# Editing a minibinder against a Paenibacillus CAT RNA-binding domain-containing protein

The target is a CAT RNA-binding domain-containing protein from Paenibacillus.

Target sequence: MSDRKINQILSHNTVIVSSSTGTKSILFGRGIGYMKKPGMFVEQADIAEEYLLLPVYHASNVMMKSCV

Starting binder: MSKKETLEKIIKIVITIVEEHAGKGELNRKQRKNLAQVIGYLLNIEENSEEDEFSEKELEKIMKYFSKVTPDPELTKEFKNKVEELLQ

This is the structural model for those sequences.
């Protein structure tokens, strides 16, 4: 079950989400933002790539979590 | 306009320019990672900045991250111009 709640829809294919623990991610997926609104949950099957936001002090500010 | 509002607009400009570029071809995985990095940096500023003005270092990093997403210097120039308009 996806626990990624949409914070912001950037395009039909890109959204910013938060997990239940408050961790933010950038999700890419064909149609992942289509007909969605902030507060809705992402469909697990639509997630092609997920990049976790890392604290500012990391050399890389994102980390790829998954590629489906 | 507040720094937070400006950052939200910058994120939209990034997506708009990148999606217009992608109409010529899809981004590869490295380019998508770099796109995620510039968006992630902008979000970090929005969440963590206690200042209402952009520092020179923040602006330099925003431009550096954006230039890694797009191989076309004309897109970087377009992005720079749009950001400068927001700051004026």
């Amino acid at each position: 079950m996806s626990d990624r709640k949409i914070n912001q829809i950037l395009s039909h294919n890109t959204v910013i989400v938060s997990s239940s623990t408050g961790t933010k991610s950038i999700l890419f997926g064909r149609g992942i933002g289509y007909m969605k609104k902030p507060g809705m949950f992402v469909e697990q099957a639509d997630i092609a790539e997920e990049y976790l936001l890392l604290p500012v002090y990391h050399a890389s500010n994102v980390m790829m979590k998954s590629c489906v | 306009m507040s720094k937070k509002e400006t950052l939200e607009k910058i994120i939209k400009i990034v997506i708009t320019i990148v999606e217009e570029h992608a109409g010529k071809g899809e981004l590869n995985r490295k380019q998508r990672k770099n796109l995620a990095q510039v968006i992630g940096y902008l979000l970090n500023i929005e969440e963590n900045s206690e200042e209402d003005e952009f520092s020179e270092k923040e602006l330099e990093k925003i431009m550096k991250y954006f230039s890694k997403v797009t191989p076309d210097p004309e897109l970087t120039k377009e992005f720079k111009n749009k950001v400068e308009e927001l700051l004026q």

All structures and effects on binding described here are computed, not measured.

## R29F

Binder R29, on helix 2, forms a salt bridge with target E49 and rests against M64 and C67. The phenylalanine mutant scores far below the starting design. F29 meets target Y51 instead, the binder shifts, and contacts with target L10, F28 and N61 are lost. The rigid ring may fit only by displacing the binder.

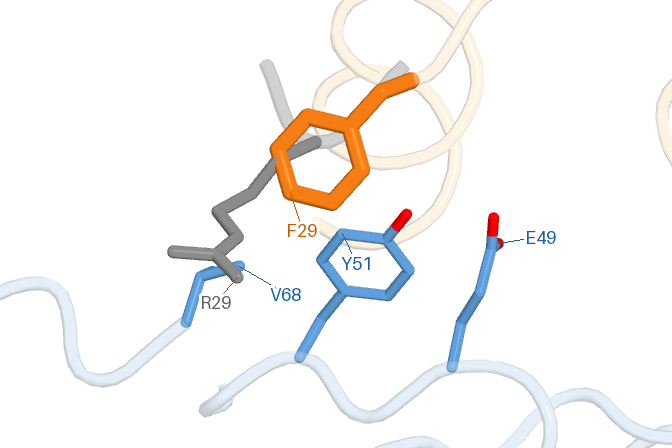
R29F near target E49, Y51 and V68, with the old binder overlaid on the new pose (old side chain gray, new orange, target residues blue). Each close-up shows one of several predicted models, with close polar atoms joined by dashes; the description keeps to bonds found in a majority of the models.

## L35I

On helix 2, binder L35 lies against target F28. With isoleucine, predicted binding is essentially unchanged. I35 still touches F28, suggesting that either aliphatic shape can cover this ring. Leucine stays.

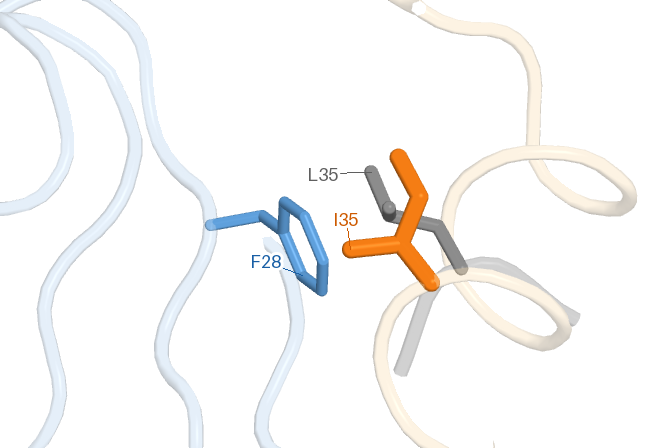
L35I beside target F28.

## E47Q

Binder E47, on helix 2, makes a salt bridge with target K24. Glutamine scores level with the starting design. The neutral side chain still leans on K24, so the charge pairing seems to add little.

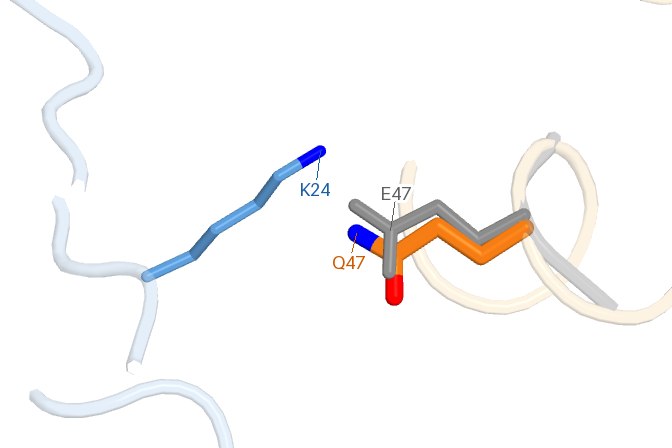
E47Q beside target K24.

## R29K+K33F+Q37I

Along binder helix 2, R29 pairs with target E49, K33 touches target Y51, and Q37 meets target N61 and V62. Together, the edits leave predicted binding about the same. K29 keeps only target M64, F33 spans Y51 and V62, and I37 retains the backbone hydrogen bond to N61. Either the lost salt bridge is dispensable or the other edits compensate.

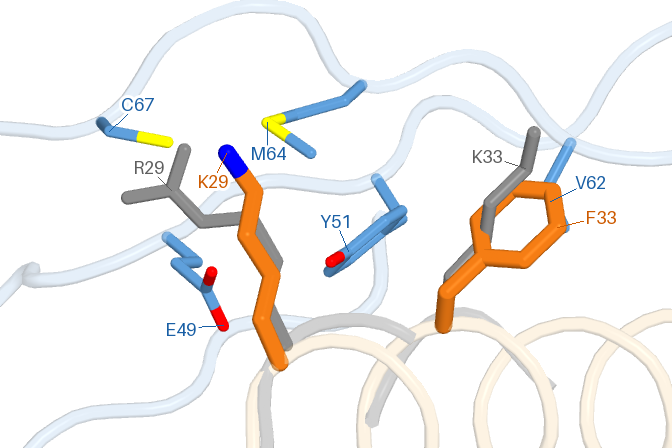
R29K and K33F among target E49, Y51, V62, M64 and C67.

## Y65R

Binder Y65, on helix 3, only grazes target N61. Arginine makes no appreciable difference to predicted binding. It is just as marginal to the interface, and its charge apparently finds no partner.

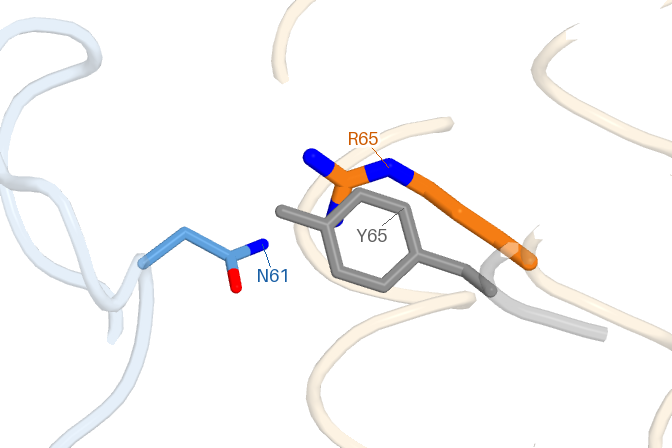
Y65R near target N61.

## Y65N

The same binder tyrosine, at the fringe of target N61, now becomes the smaller asparagine. This mutant scores alongside the starting design. N65 makes no lasting target contact, suggesting that the ring contributes little there.

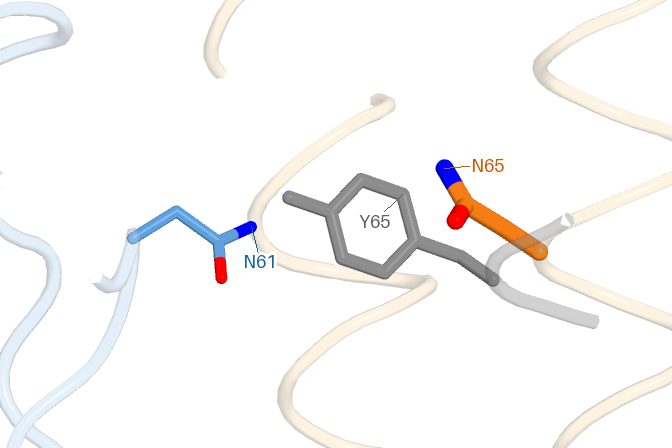
Y65N near target N61.

## Y41F

This edit removes the hydroxyl from binder Y41, a helix 2 residue that brushes target N61. Predicted binding holds steady. F41 has no consistent partner, so the original contact is probably unimportant.

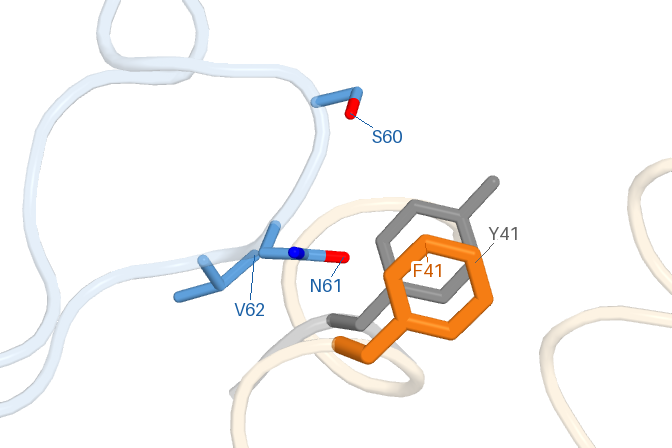
Y41F near target S60, N61 and V62.

## E19M+R29W+Y41W

Binder E19, on helix 1, hydrogen-bonds to target S11, while R29 pairs with target E49 and Y41 skirts target N61. The combination is predicted to diminish binding sharply. No reliable bound arrangement emerges, so contacts cannot explain the result or single out an edit. The starting sequence remains the best design so far.

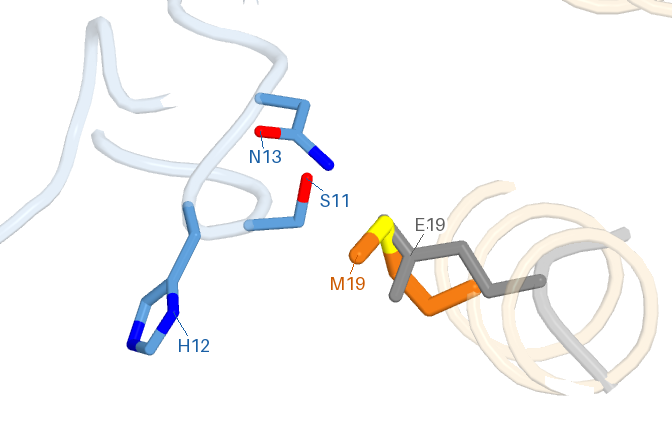
E19M near target S11, H12 and N13, with the mutant overlaid on the earlier pose.

## I11K

Binder I11, on helix 1, makes a hydrophobic contact with target L10. Lysine is predicted to boost binding, and this mutant becomes the best design so far. K11 lies along target L10 and I16 and hydrogen-bonds to Q8. Binder E8 also engages target Q8, although binder Q37 loses its bond to N61. Lysine probably suits this spot because its carbon chain covers nonpolar surface while its amine reaches a polar partner.

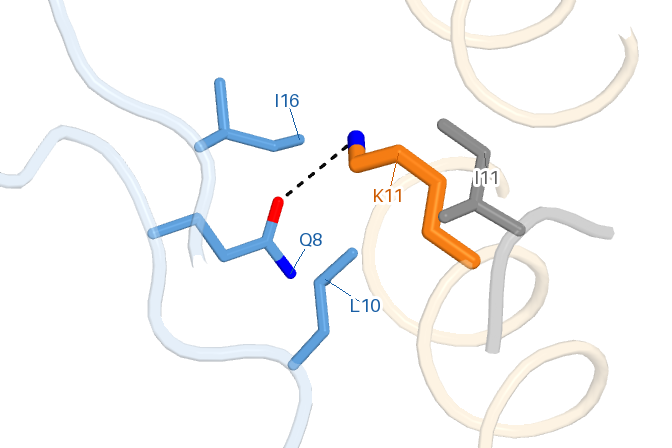
I11K among target Q8, L10 and I16.

## E26Q

In the I11K design, binder loop residue E26 forms a salt bridge with target R30. Glutamine leaves predicted binding unchanged. Q26 lets go of the target, while binder Q37 gains hydrogen bonds to target S60 and N61, possibly offsetting the loss.

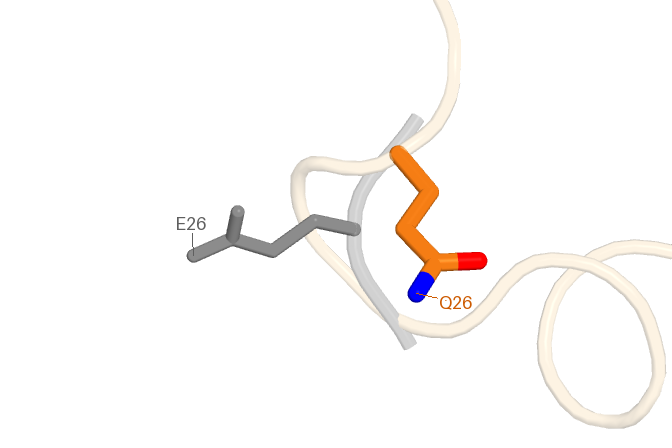
E26Q, with the old binder overlaid on the new pose and no target residue near enough to show.

## E19R+K33N+L43A

Binder E19 hydrogen-bonds to target S11 and T14. On helix 2, K33 touches target Y51, and L43 covers target I16 and K24. The mutant scores below the best design so far. N33 keeps Y51, but R19 has no stable partner, A43 hardly reaches I16, and the binder moves. Lost hydrogen bonds and thinner packing are both plausible causes.

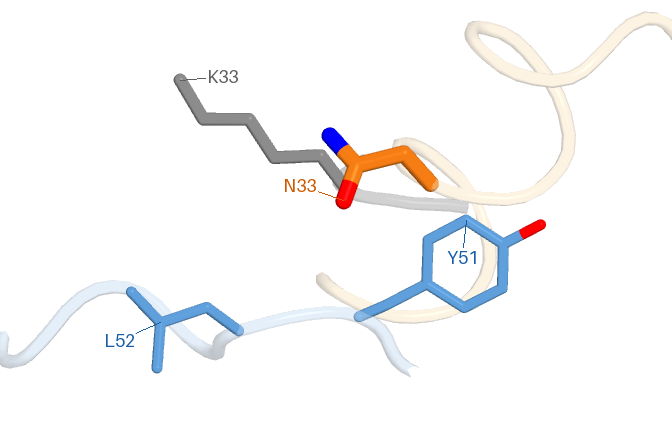
K33N near target Y51 and L52, with the old binder overlaid on the new pose.

## R32E

Binder R32, on helix 2, rests on target F28 and forms a salt bridge with E49. With glutamate, predicted binding is reduced. E32 hydrogen-bonds to target Y51 but sits near the similarly negative E49. The binder shifts, losing contacts with target Q8 and R30. Replacing attraction with repulsion is the likely cause.

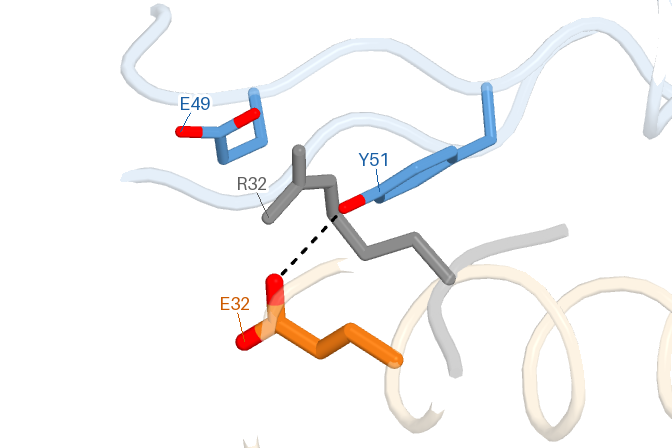
R32E near target E49 and Y51, with the old binder overlaid on the new pose.

## E26D

This edit shortens binder E26, the partner of target R30, while keeping its charge. The mutant scores on a par with the best design so far. D26 makes no persistent contact, which, alongside E26Q, suggests that this salt bridge is optional.

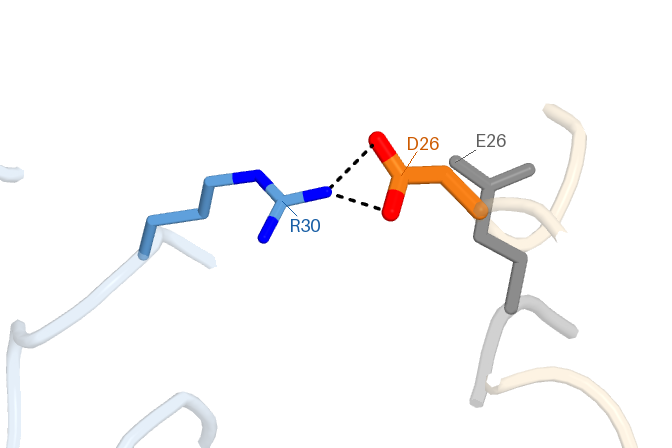
E26D near target R30.

## K12V+K33I+L43Q

Binder K12, on helix 1, touches target L10; K33 lies on target Y51; and L43 meets target I16 and K24. Predicted binding is improved, and all three edits join I11K in the best design so far.

V12 and I33 keep the same partners, while Q43 rests against target K24 and L53. Binder R29 regains target M64, and binder Q37 regains N61 and V62. Branched nonpolar side chains may suit L10 and Y51 better than lysines do, but no edit is tested alone, so the credit belongs to the set.

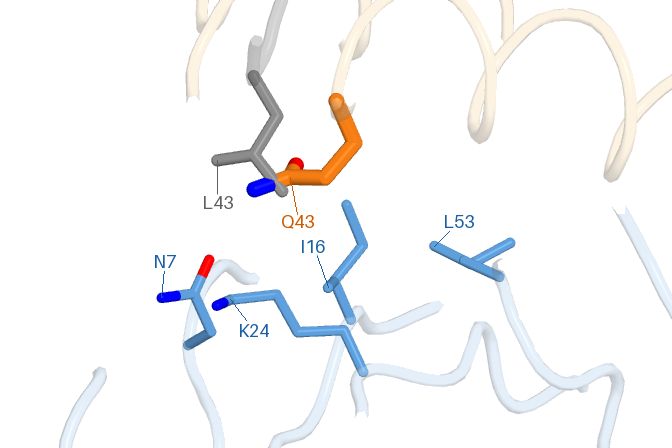
L43Q among target N7, I16, K24 and L53.

## G40S

Binder G40, on helix 2, scarcely reaches target L53 and N61. With serine, predicted binding stays much the same. S40 contacts both and hydrogen-bonds to the N61 backbone. The contacts do not explain the lack of gain, and glycine stays.

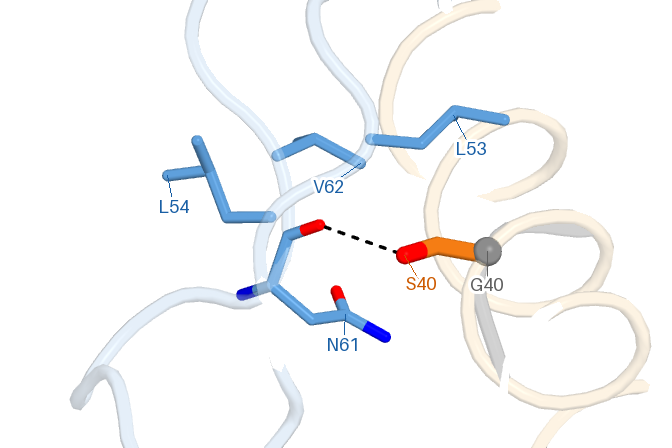
G40S among target L53, L54, N61 and V62.

## R29Y+I33E+Y41I

Binder R29 engages target E49 and M64, I33 covers target Y51, and Y41 lightly touches target N61. This mutant scores below the best design so far. Y29 moves to target K65, E33 only skims Y51 and M63, and I41 remains peripheral. Binder R32 and Q37 also lose contacts. Poorer coverage of Y51 and another ring at position 29 may both contribute.

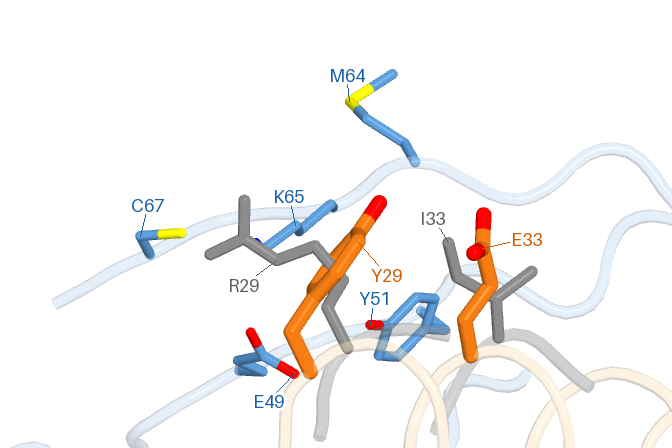
R29Y and I33E near target E49, Y51, M64, K65 and C67.

## E8S

Binder E8, on helix 1, lies against target Q8 and makes a backbone hydrogen bond to it. Serine leaves predicted binding about level and is not adopted. S8 keeps that bond and trades packing for a side-chain hydrogen bond, apparently an even exchange.

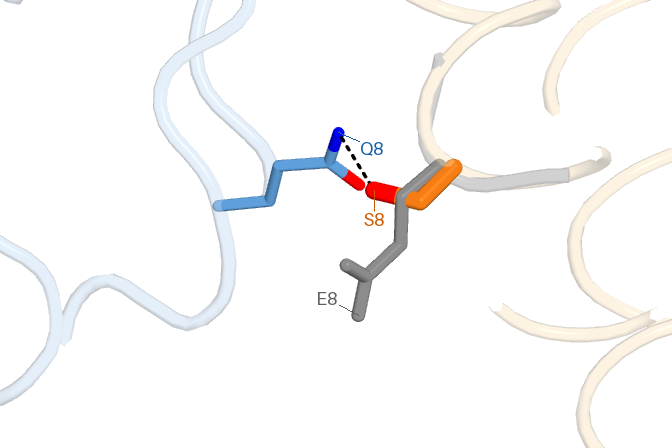
E8S beside target Q8.

## What the predictions favor

The best design overall carries I11K+K12V+K33I+L43Q. It scores far above the start, and its interface is modelled with confidence.

Final binder: MSKKETLEKIKVIVITIVEEHAGKGELNRKQRINLAQVIGYLQNIEENSEEDEFSEKELEKIMKYFSKVTPDPELTKEFKNKVEELLQ

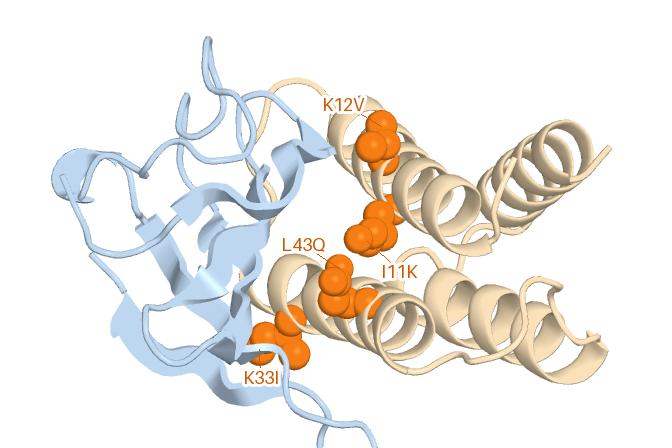
The final complex, with the target pale blue, the binder pale orange and the edited side chains as orange spheres.

Binder helices 1 and 2 carry the interface. The predictions favor nonpolar side chains over the target's hydrophobic strand residues: V12 and I15 on target L10, I39 on L10, I16 and I26, leucine or isoleucine at 35 on F28, and I33 and A36 on Y51.

Around these, the favored binder residues combine packing with polar chemistry. Lysine at 11, the only edit with an isolated predicted gain, reaches target Q8, and arginine at 32 complements target E49. The best design also has E19 bonding to target S11 and T14, Q43 against target K24 and L53, and N44 bonding to the backbone of target L54. Binder positions 8, 26, 40, 41, 47 and 65 tolerate the single edits tried, without benefit.

The predictions disfavor a negative charge at binder position 32 and an aromatic ring at 29, though only phenylalanine is tested alone there. Replacing E19, putting glutamate at 33 and shrinking 43 to alanine also merit caution, since each appears only in a combination predicted to diminish binding.